# Nanobody mutations at the surface of a cold-shock protein

The target is a cold-shock protein from Sphingomonadaceae.

Target sequence: MPRGTRHELFGILLGGDPYTVLRVADGGEWRLDCPRSCRHLLGQKVRVVGTRSDFDMLDVEQIEPA

Starting nanobody, numbered sequentially along the chain: QVQLVESGGALVQPGGSLRLSCAASGFTFSGDGSRWYRQAPGKEREWVAGISHTGGRPSYEDSVEGRFTISRDDARNTVYLQMNSLKPEDTAVYYCTKRNWDERLLRATYYWGQGTQVTVSS

Structure prediction before any mutation:
């Protein structure tokens, strides 16, 4: 249960409120604590770097089109 | 200008308790979440605890869960770390941090306070 670890993930950015969701290729989904400007990338393949802050959540450091 | 001031570090005996404080100016914790890290001599800085703004739920690194409690006082714009049942391995400089988000680059940089020393020793 190692919260606080840093991850690099790739997937499709999906909508949601209050959190956007990253769907990764292996079928997993991650909720993203990402400011509203991240929503400009909805529907796109993205690279996300962040810190795991809960079971299925990342505290986002960086997001960009992939 | 963003500033973070940690306080409350002290020398305590094993089994003791301390309450650390992190007072913020130039931003609000309610808008950005808050995190505590620590760094022991000769070791890398490690995450200890955090509160996500949108989640509101605290989370903890495994070795401190059940002993440490993070909390936030929005009226005073201050984050606390209550540390109970302290052990020698908790000896470190404790830092709070603030995520600073660049809306154009879609990436964060982090501000760090100067830190507050916690020493747990007989």
């Amino acid at each position: 249960m190692p919260r606080g670890t840093r991850h690099e993930l790739f997937g499709i950015l999906l909508g949601g409120d209050p959190y956007t969701v990253l769907r990764v290729a292996d079928g997993g989904e991650w909720r993203l604590d990402c400011p509203r400007s991240c929503r400009h990338l909805l529907g796109q393949k993205v690279r996300v770097v962040g810190t795991r802050s809960d079971f299925d959540m990342l505290d986002v450091e960086q997001i960009e089109p992939a | 200008q963003v500033q973070l001031v940690e306080s409350g570090g002290a020398l305590v005996q094993p089994g003791g308790s301390l309450r650390l404080s992190c007072a913020a100016s130039g931003f609000t914790f309610s808008g950005d979440g808050s995190r505590w890290y620590r760094q022991a001599p000769g070791k890398e800085r490690e995450w200890v605890a955090g509160i996500s703004h949108t989640g509101g739920r605290p989370s903890y690194e495994d070795s401190v869960e059940g002993r440490f409690t993070i909390s936030r006082d929005d009226a005073r714009n201050t984050v606390y770390l209550q540390m109970n049942s302290l052990k020698p391995e908790d000896t470190a400089v404790y830092y709070c941090t603030k995520r600073n988000w660049d809306e154009r680059l879609l990436r964060a940089t982090y501000y760090w306070g100067q830190g507050t020393q916690v020493t747990v020793s007989s």

All structures and binding effects described here are computed predictions, and none has been measured.

## CDR3 and the target surface around Glu61

Round 1 tries W101R in the binder's third hypervariable loop, CDR3, and predicted binding drops relative to the starting design. The binder's Trp101 rests against target residues Cys34, Pro35, Cys38, Val60, Glu61 and Ile63, and hydrogen-bonds to the target's Ser37. With arginine there, the binder cannot be placed reliably on the target. A flexible, charged side chain is probably a poor substitute for a broad ring on this largely nonpolar patch. The starting design remains the current lead.

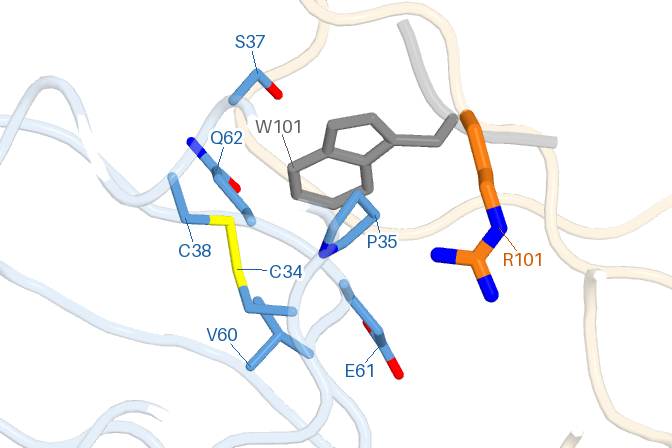
W101R overlaid on the earlier pose near target Cys34, Pro35, Cys38 and Val60, with the old side chain gray, the new one orange and target residues blue. Each close-up shows one of several predicted models, with close polar atoms joined by dashes; the text counts only contacts that most of the models share.

With A108N in round 2, modelled binding suffers. The binder's Ala108, also in CDR3, lies against the target's Glu61, and their backbones share a hydrogen bond. Backbone pairing holds two chains close together, so there may be little room for a larger, polar side chain. The asparagine variant gives no dependable structure in which to check that idea, and alanine stays.

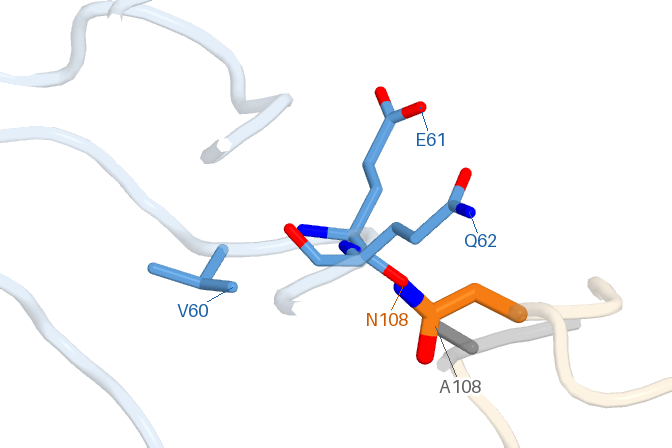
A108N overlaid on the earlier pose, beside target Val60, Glu61 and Gln62.

After W101Y in round 3, the binder is expected to lose affinity relative to the current lead. Tyrosine keeps an aromatic ring and a hydrogen-bonding group, yet the binding geometry becomes uncertain. Taken with the arginine result, this suggests that the size and shape of tryptophan's fused rings matter for spanning the patch between the target's Pro35 and Ile63. Tryptophan is retained.

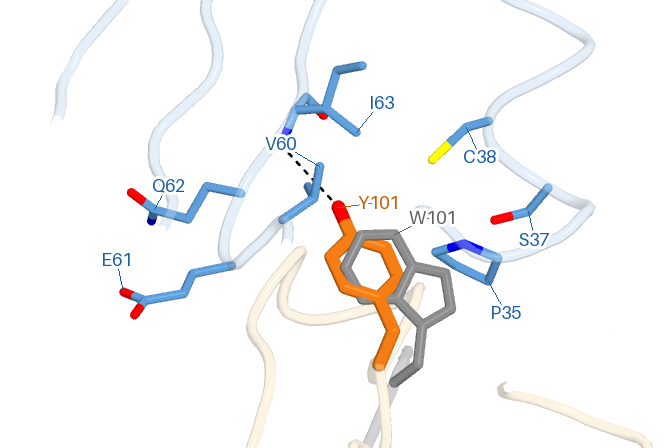
W101Y among target residues including Pro35, Ser37, Cys38 and Ile63.

In round 4, the model suggests that Y110F leaves recognition of the target about the same. The binder's Tyr110, near the end of CDR3, leans on the target's Glu61, and phenylalanine does likewise. The two differ only by a hydroxyl group, which appears to contribute little here. With no clear gain, the current lead keeps its tyrosine.

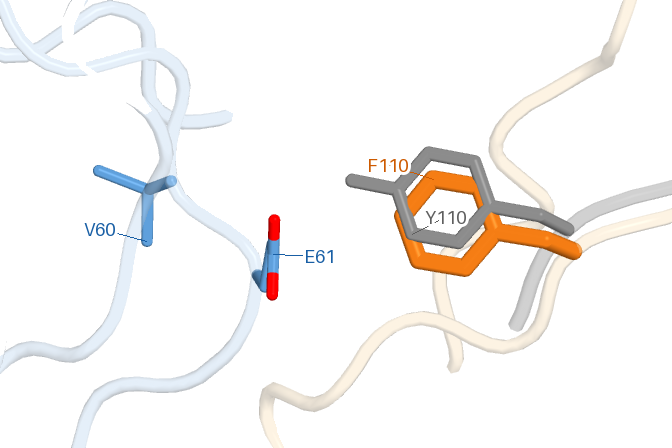
Y110F next to target Val60 and Glu61.

## CDR2 and the target's Tyr19 loop

Round 5 tries T54V in CDR2, and predicted binding rises. The binder's Thr54 hydrogen-bonds to the target's Tyr19. Valine has nearly the same shape, with a methyl group in place of the hydroxyl. It nestles against the target's Pro18 and Tyr19 while hydrogen-bonding to that tyrosine through its backbone. The likely benefit is added nonpolar contact with the two rings, without leaving the tyrosine short of a polar partner. This variant becomes the current lead.

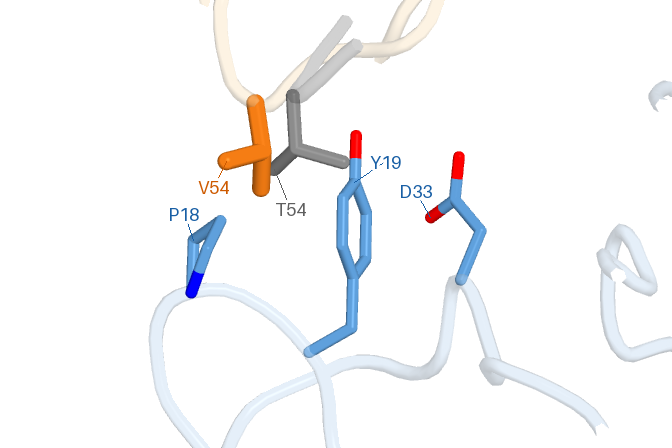
T54V with target Pro18, Tyr19 and Asp33.

## The target's aspartates, helix and neighbouring strands

With R99Y in round 6, modelled binding suffers badly. The binder's Arg99, in CDR3, forms salt bridges with the target's Asp33 and Asp59. It also hydrogen-bonds to the target backbone at Asp33 and Val60 and lies against Pro35. Tyrosine has no positive charge and far less capacity to donate hydrogen bonds, which may explain why no convincing complex emerges. The mutation is dropped.

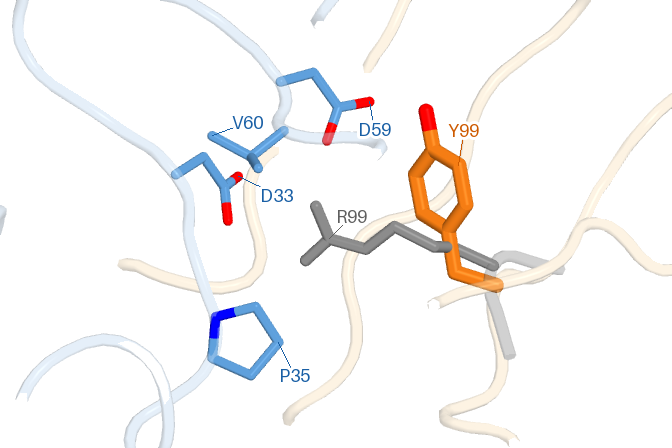
R99Y overlaid on the earlier pose, with target Asp33, Pro35, Asp59 and Val60.

After R99N in round 7, the binder shows a large predicted loss of affinity against the current lead. Its position on the target is unresolved. Asparagine can donate hydrogen bonds, but it is neutral and much shorter than arginine, so polarity alone seems insufficient to engage the target's aspartates. Arginine stays.

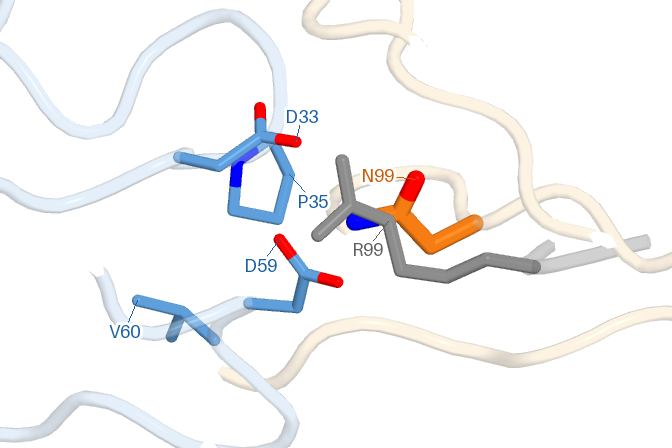
R99N near target Asp33, Pro35, Asp59 and Val60.

In round 8, the model suggests that V54L/R99E greatly hinders recognition. Leucine enlarges the binder's side chain beside the target's Pro18 and Tyr19, while glutamate puts a negative charge where arginine meets the aspartates. Neither new residue can be located with confidence. Charge repulsion is a plausible cause, but leucine's effect cannot be separated from it. Neither mutation is kept.

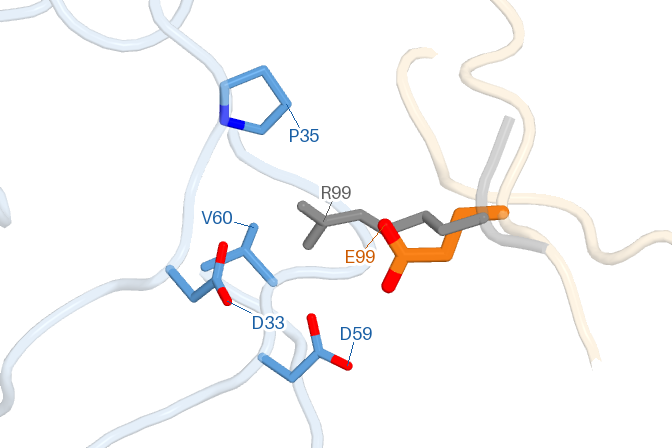
R99E overlaid on the earlier pose, near target Asp33, Pro35, Asp59 and Val60.

Round 9 tries R99V, and predicted binding drops steeply. Valine is short and nonpolar, so its side chain can supply neither arginine's salt bridges nor its hydrogen bonds, and the variant has no reliable bound arrangement. The residue that suits binder position 54 appears badly matched to this acidic site. The current lead is unchanged.

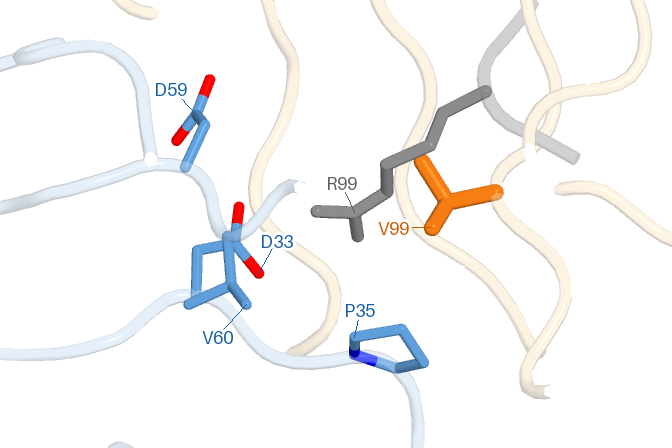
R99V beside target Asp33, Pro35, Asp59 and Val60.

With L106I in round 10, computed binding suffers severely. The binder's Leu106, in CDR3, fits against Ser37 and Leu41 on the target's helix and Ile63 on a nearby strand. It also shares a backbone hydrogen bond with that isoleucine. The mutation preserves size and hydrophobicity but moves the side chain's branch closer to the backbone, which could disturb both the fit and the pairing. The resulting complex is too uncertain to confirm this, and leucine stays.

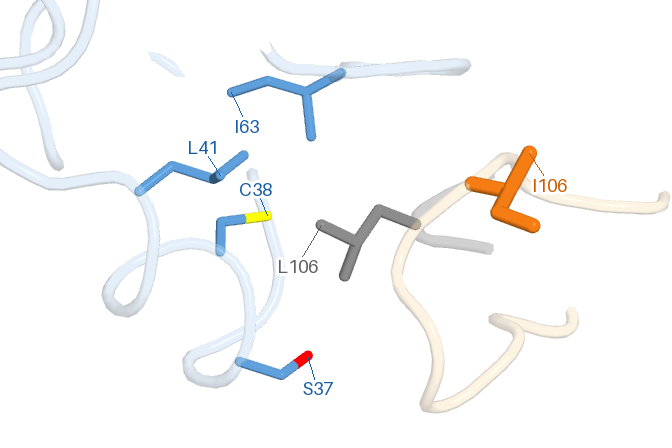
L106I with target Ser37, Cys38, Leu41 and Ile63.

After S52M/L106K in round 11, expected affinity falls below that of the current lead. In the binder's CDR2, Met52 exchanges serine's hydrogen bond to the target's Tyr19 for contact with the target's Met57. In CDR3, Lys106 loses leucine's contacts and finds no lasting replacement. Elsewhere, the binder's Arg35 gains a salt bridge to the target's Asp33, while the binder's Trp101 loses touch with the target's Glu61. Losing leucine's fit may outweigh the gains, though neither mutation is tested alone. Both are discarded.

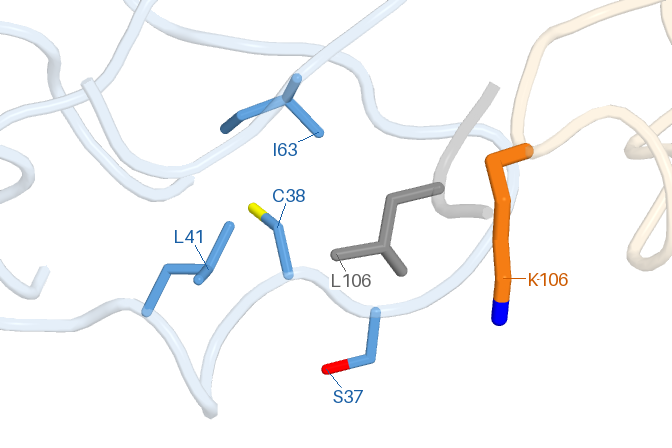
L106K near target Ser37, Cys38, Leu41 and Ile63.

In round 12, the model suggests that R99H strongly hinders recognition. Histidine offers nitrogen atoms for hydrogen bonding, but it is shorter than arginine and mostly uncharged at neutral pH. It probably cannot link the target's Asp33 and Asp59 in the same way. No well-defined complex results, and the current lead stands.

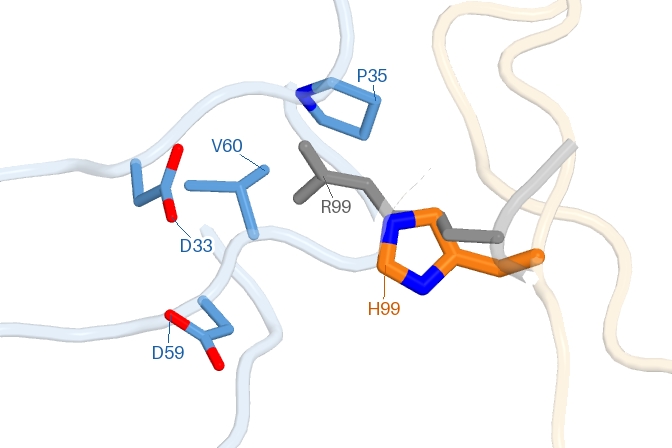
R99H with target Asp33, Pro35, Asp59 and Val60.

Round 13 tries W101H/A108H, and predicted binding falls sharply. The pair puts a smaller, more polar ring where tryptophan covers nonpolar surface and adds bulk where alanine sits close to the target's Glu61. The new contacts cannot be established. Earlier substitutions at these positions make both changes suspect, although their shares of the loss are unknown. Neither carries forward.

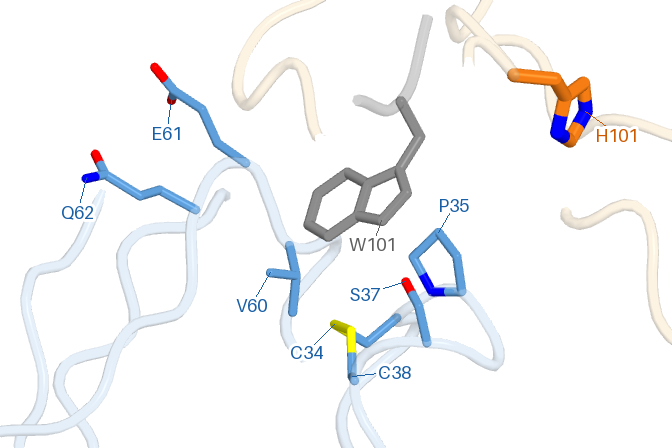
W101H overlaid on the earlier pose, near target Cys34, Pro35, Cys38 and Val60.

With S59Y/R107V in round 14, modelled binding suffers heavily. The binder's Ser59, in CDR2, hydrogen-bonds to the backbone of the target's Ser53, and its Arg107, in CDR3, lies along the target's Gln62. Tyrosine might crowd the first site, and valine might fall short of the second. Without a trustworthy structure or separate tests, the cause stays open, and both original residues remain.

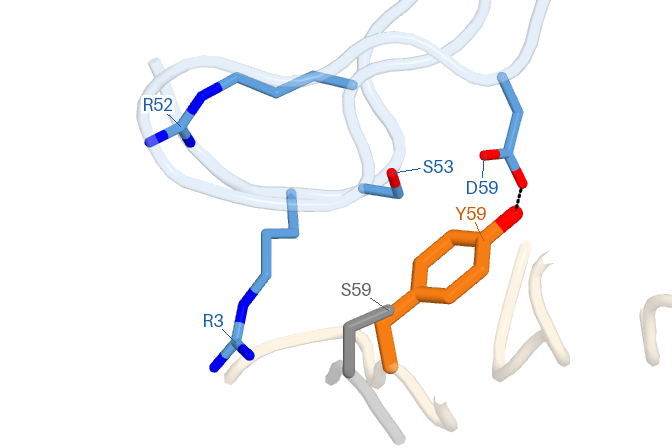
S59Y among target Arg3, Arg52, Ser53 and Asp59.

## CDR2 and the target's Arg31

After R57H in round 15, the binder is predicted to gain affinity over the current lead. Its Arg57, in CDR2, sits close to the target's Arg31, bringing positive charges together. Histidine only grazes the target's Tyr19 and Arg31, so relief from repulsion is a likely explanation. Elsewhere, the binder's Ser59 and Glu103 settle against the target's Ser53 and Ser37, respectively, while its framework residue Trp47 loses contact with the target's Thr51. R57H joins T54V in the current lead.

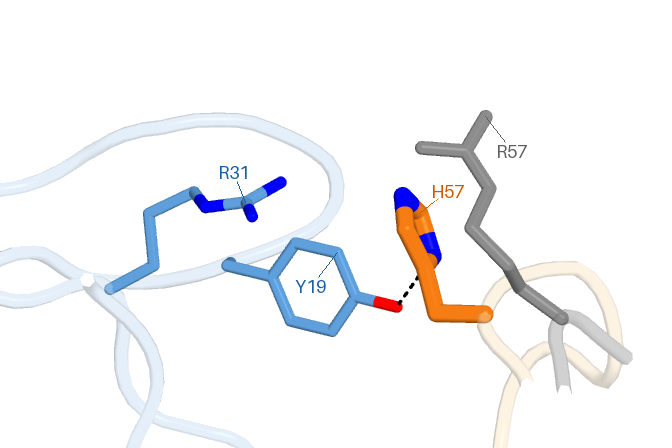
R57H beside target Tyr19 and Arg31.

## Around the target's Asp33, Ser37 and Asp59

In round 16, the model suggests that R99H/L106Q severely hinders recognition. The pair removes the arginine that forms a salt bridge with the target's Asp33 and puts a polar amide where leucine meets the target's Leu41 and Ile63. How this variant would dock is unclear. R99H alone causes a large predicted loss in round 12, so the result says little about glutamine itself. Both mutations are set aside.

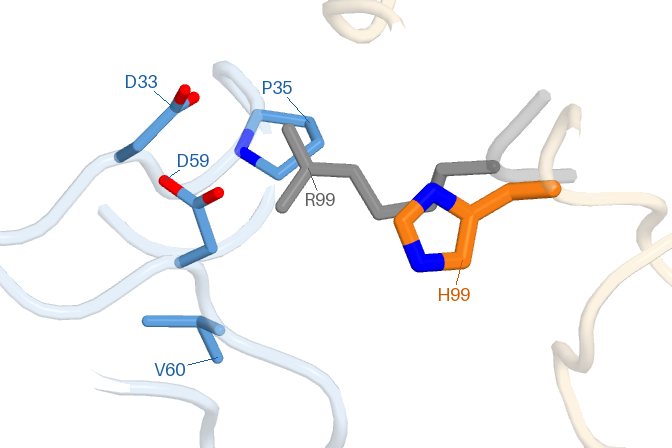
R99H overlaid on the earlier pose, beside target Asp33, Pro35, Asp59 and Val60.

Round 17 tries G33S/E103D, and predicted binding rises. In the binder's CDR1, Gly33 has no consistent contact with the target, whereas serine hydrogen-bonds to the target's Asp59. In CDR3, the shorter Asp103 keeps glutamate's hydrogen bond and close contact with the target's Ser37. The added hydrogen bond is one possible reason for the gain, and a less flexible acidic side chain is another, so neither mutation gets sole credit. Both enter the current lead.

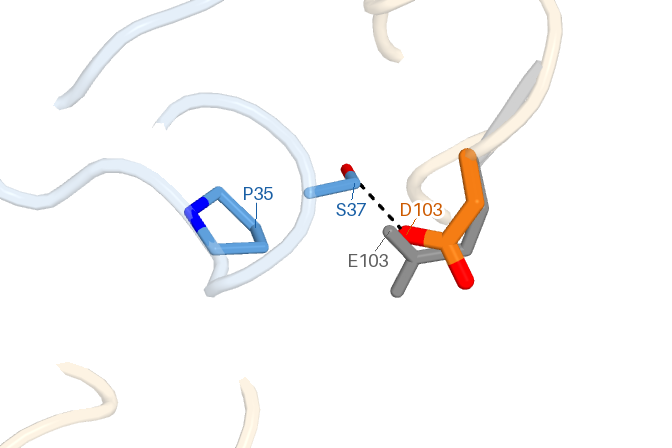
E103D next to target Pro35 and Ser37.

With S33R/H53K in round 18, computed binding suffers. The binder's Arg33 replaces serine's hydrogen bond with salt bridges to the target's Asp33 and Asp59, and rests against the latter. In CDR2, however, Lys53 loses the hydrogen bonds that histidine makes to the target's Asp33 and finds no stable partner. The binder's Ser52 also loses its bond to the target's Tyr19. The new salt bridges apparently fail to make up for the disrupted hydrogen bonds, and the pair is dropped.

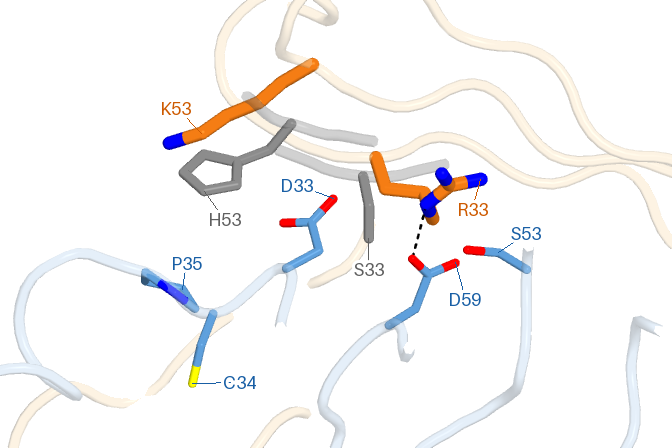
S33R/H53K with target Asp33, Cys34, Pro35, Ser53 and Asp59.

After R99M in round 19, expected affinity is far below that of the current lead. Methionine is long and flexible like arginine, but it lacks the charged, hydrogen-bonding tip that engages the target's aspartates and backbone. It too yields no credible placement. Together with the other replacements here, this suggests that the site needs reach, positive charge and hydrogen-bond donors in the same side chain. Arginine stays.

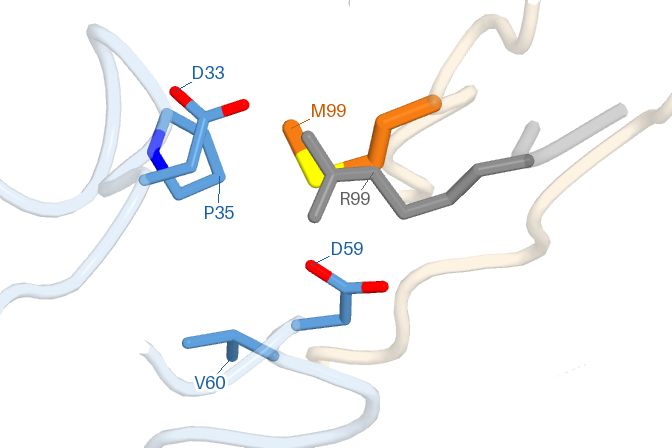
R99M near target Asp33, Pro35, Asp59 and Val60.

## The whole interface

The best design of the series comes from round 17 and carries G33S/T54V/R57H/E103D. It is predicted to bind far better than the starting nanobody, with moderate confidence in the modelled interface.

Final sequence: QVQLVESGGALVQPGGSLRLSCAASGFTFSGDSSRWYRQAPGKEREWVAGISHVGGHPSYEDSVEGRFTISRDDARNTVYLQMNSLKPEDTAVYYCTKRNWDDRLLRATYYWGQGTQVTVSS

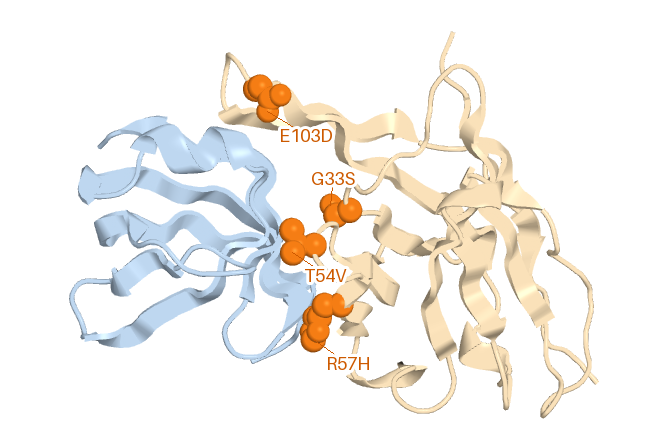
The final complex, with the target pale blue, the binder pale orange and side chains that differ from the start shown as orange spheres.

The predictions favor a binder anchored by CDR3. They call for arginine at position 99 to meet the target's Asp33 and Asp59, tryptophan at 101 to cover the patch around the target's Pro35 and Cys38, and leucine at 106 to fit against the helix and adjacent strand. A small alanine at 108 suits the backbone pairing with the target's Glu61, while position 110 accepts either tyrosine or phenylalanine.

Around that core, the predictions favor a small nonpolar residue at binder position 54 and histidine over arginine at 57. In the final model, that histidine hydrogen-bonds to the target's Asp54 and touches its Met57. Serine at binder position 33 and aspartate at 103 are favored as a pair. The binder's Ser52, His53, Ser59 and Arg107 are reasonable to keep, though they are only changed in double mutants. The salt bridges from binder Arg35 to target Asp59, and from binder Asp62 and Glu65 to target Arg3, go untested.

The predictions argue against placing a positive charge beside the target's Arg31, adding bulk at binder position 108, or trading CDR2's hydrogen bonds for extra salt bridges. Above all, they favor leaving the binder's Arg99, Trp101 and Leu106 in place, since even swaps as conservative as tryptophan to tyrosine or leucine to isoleucine weaken modelled binding.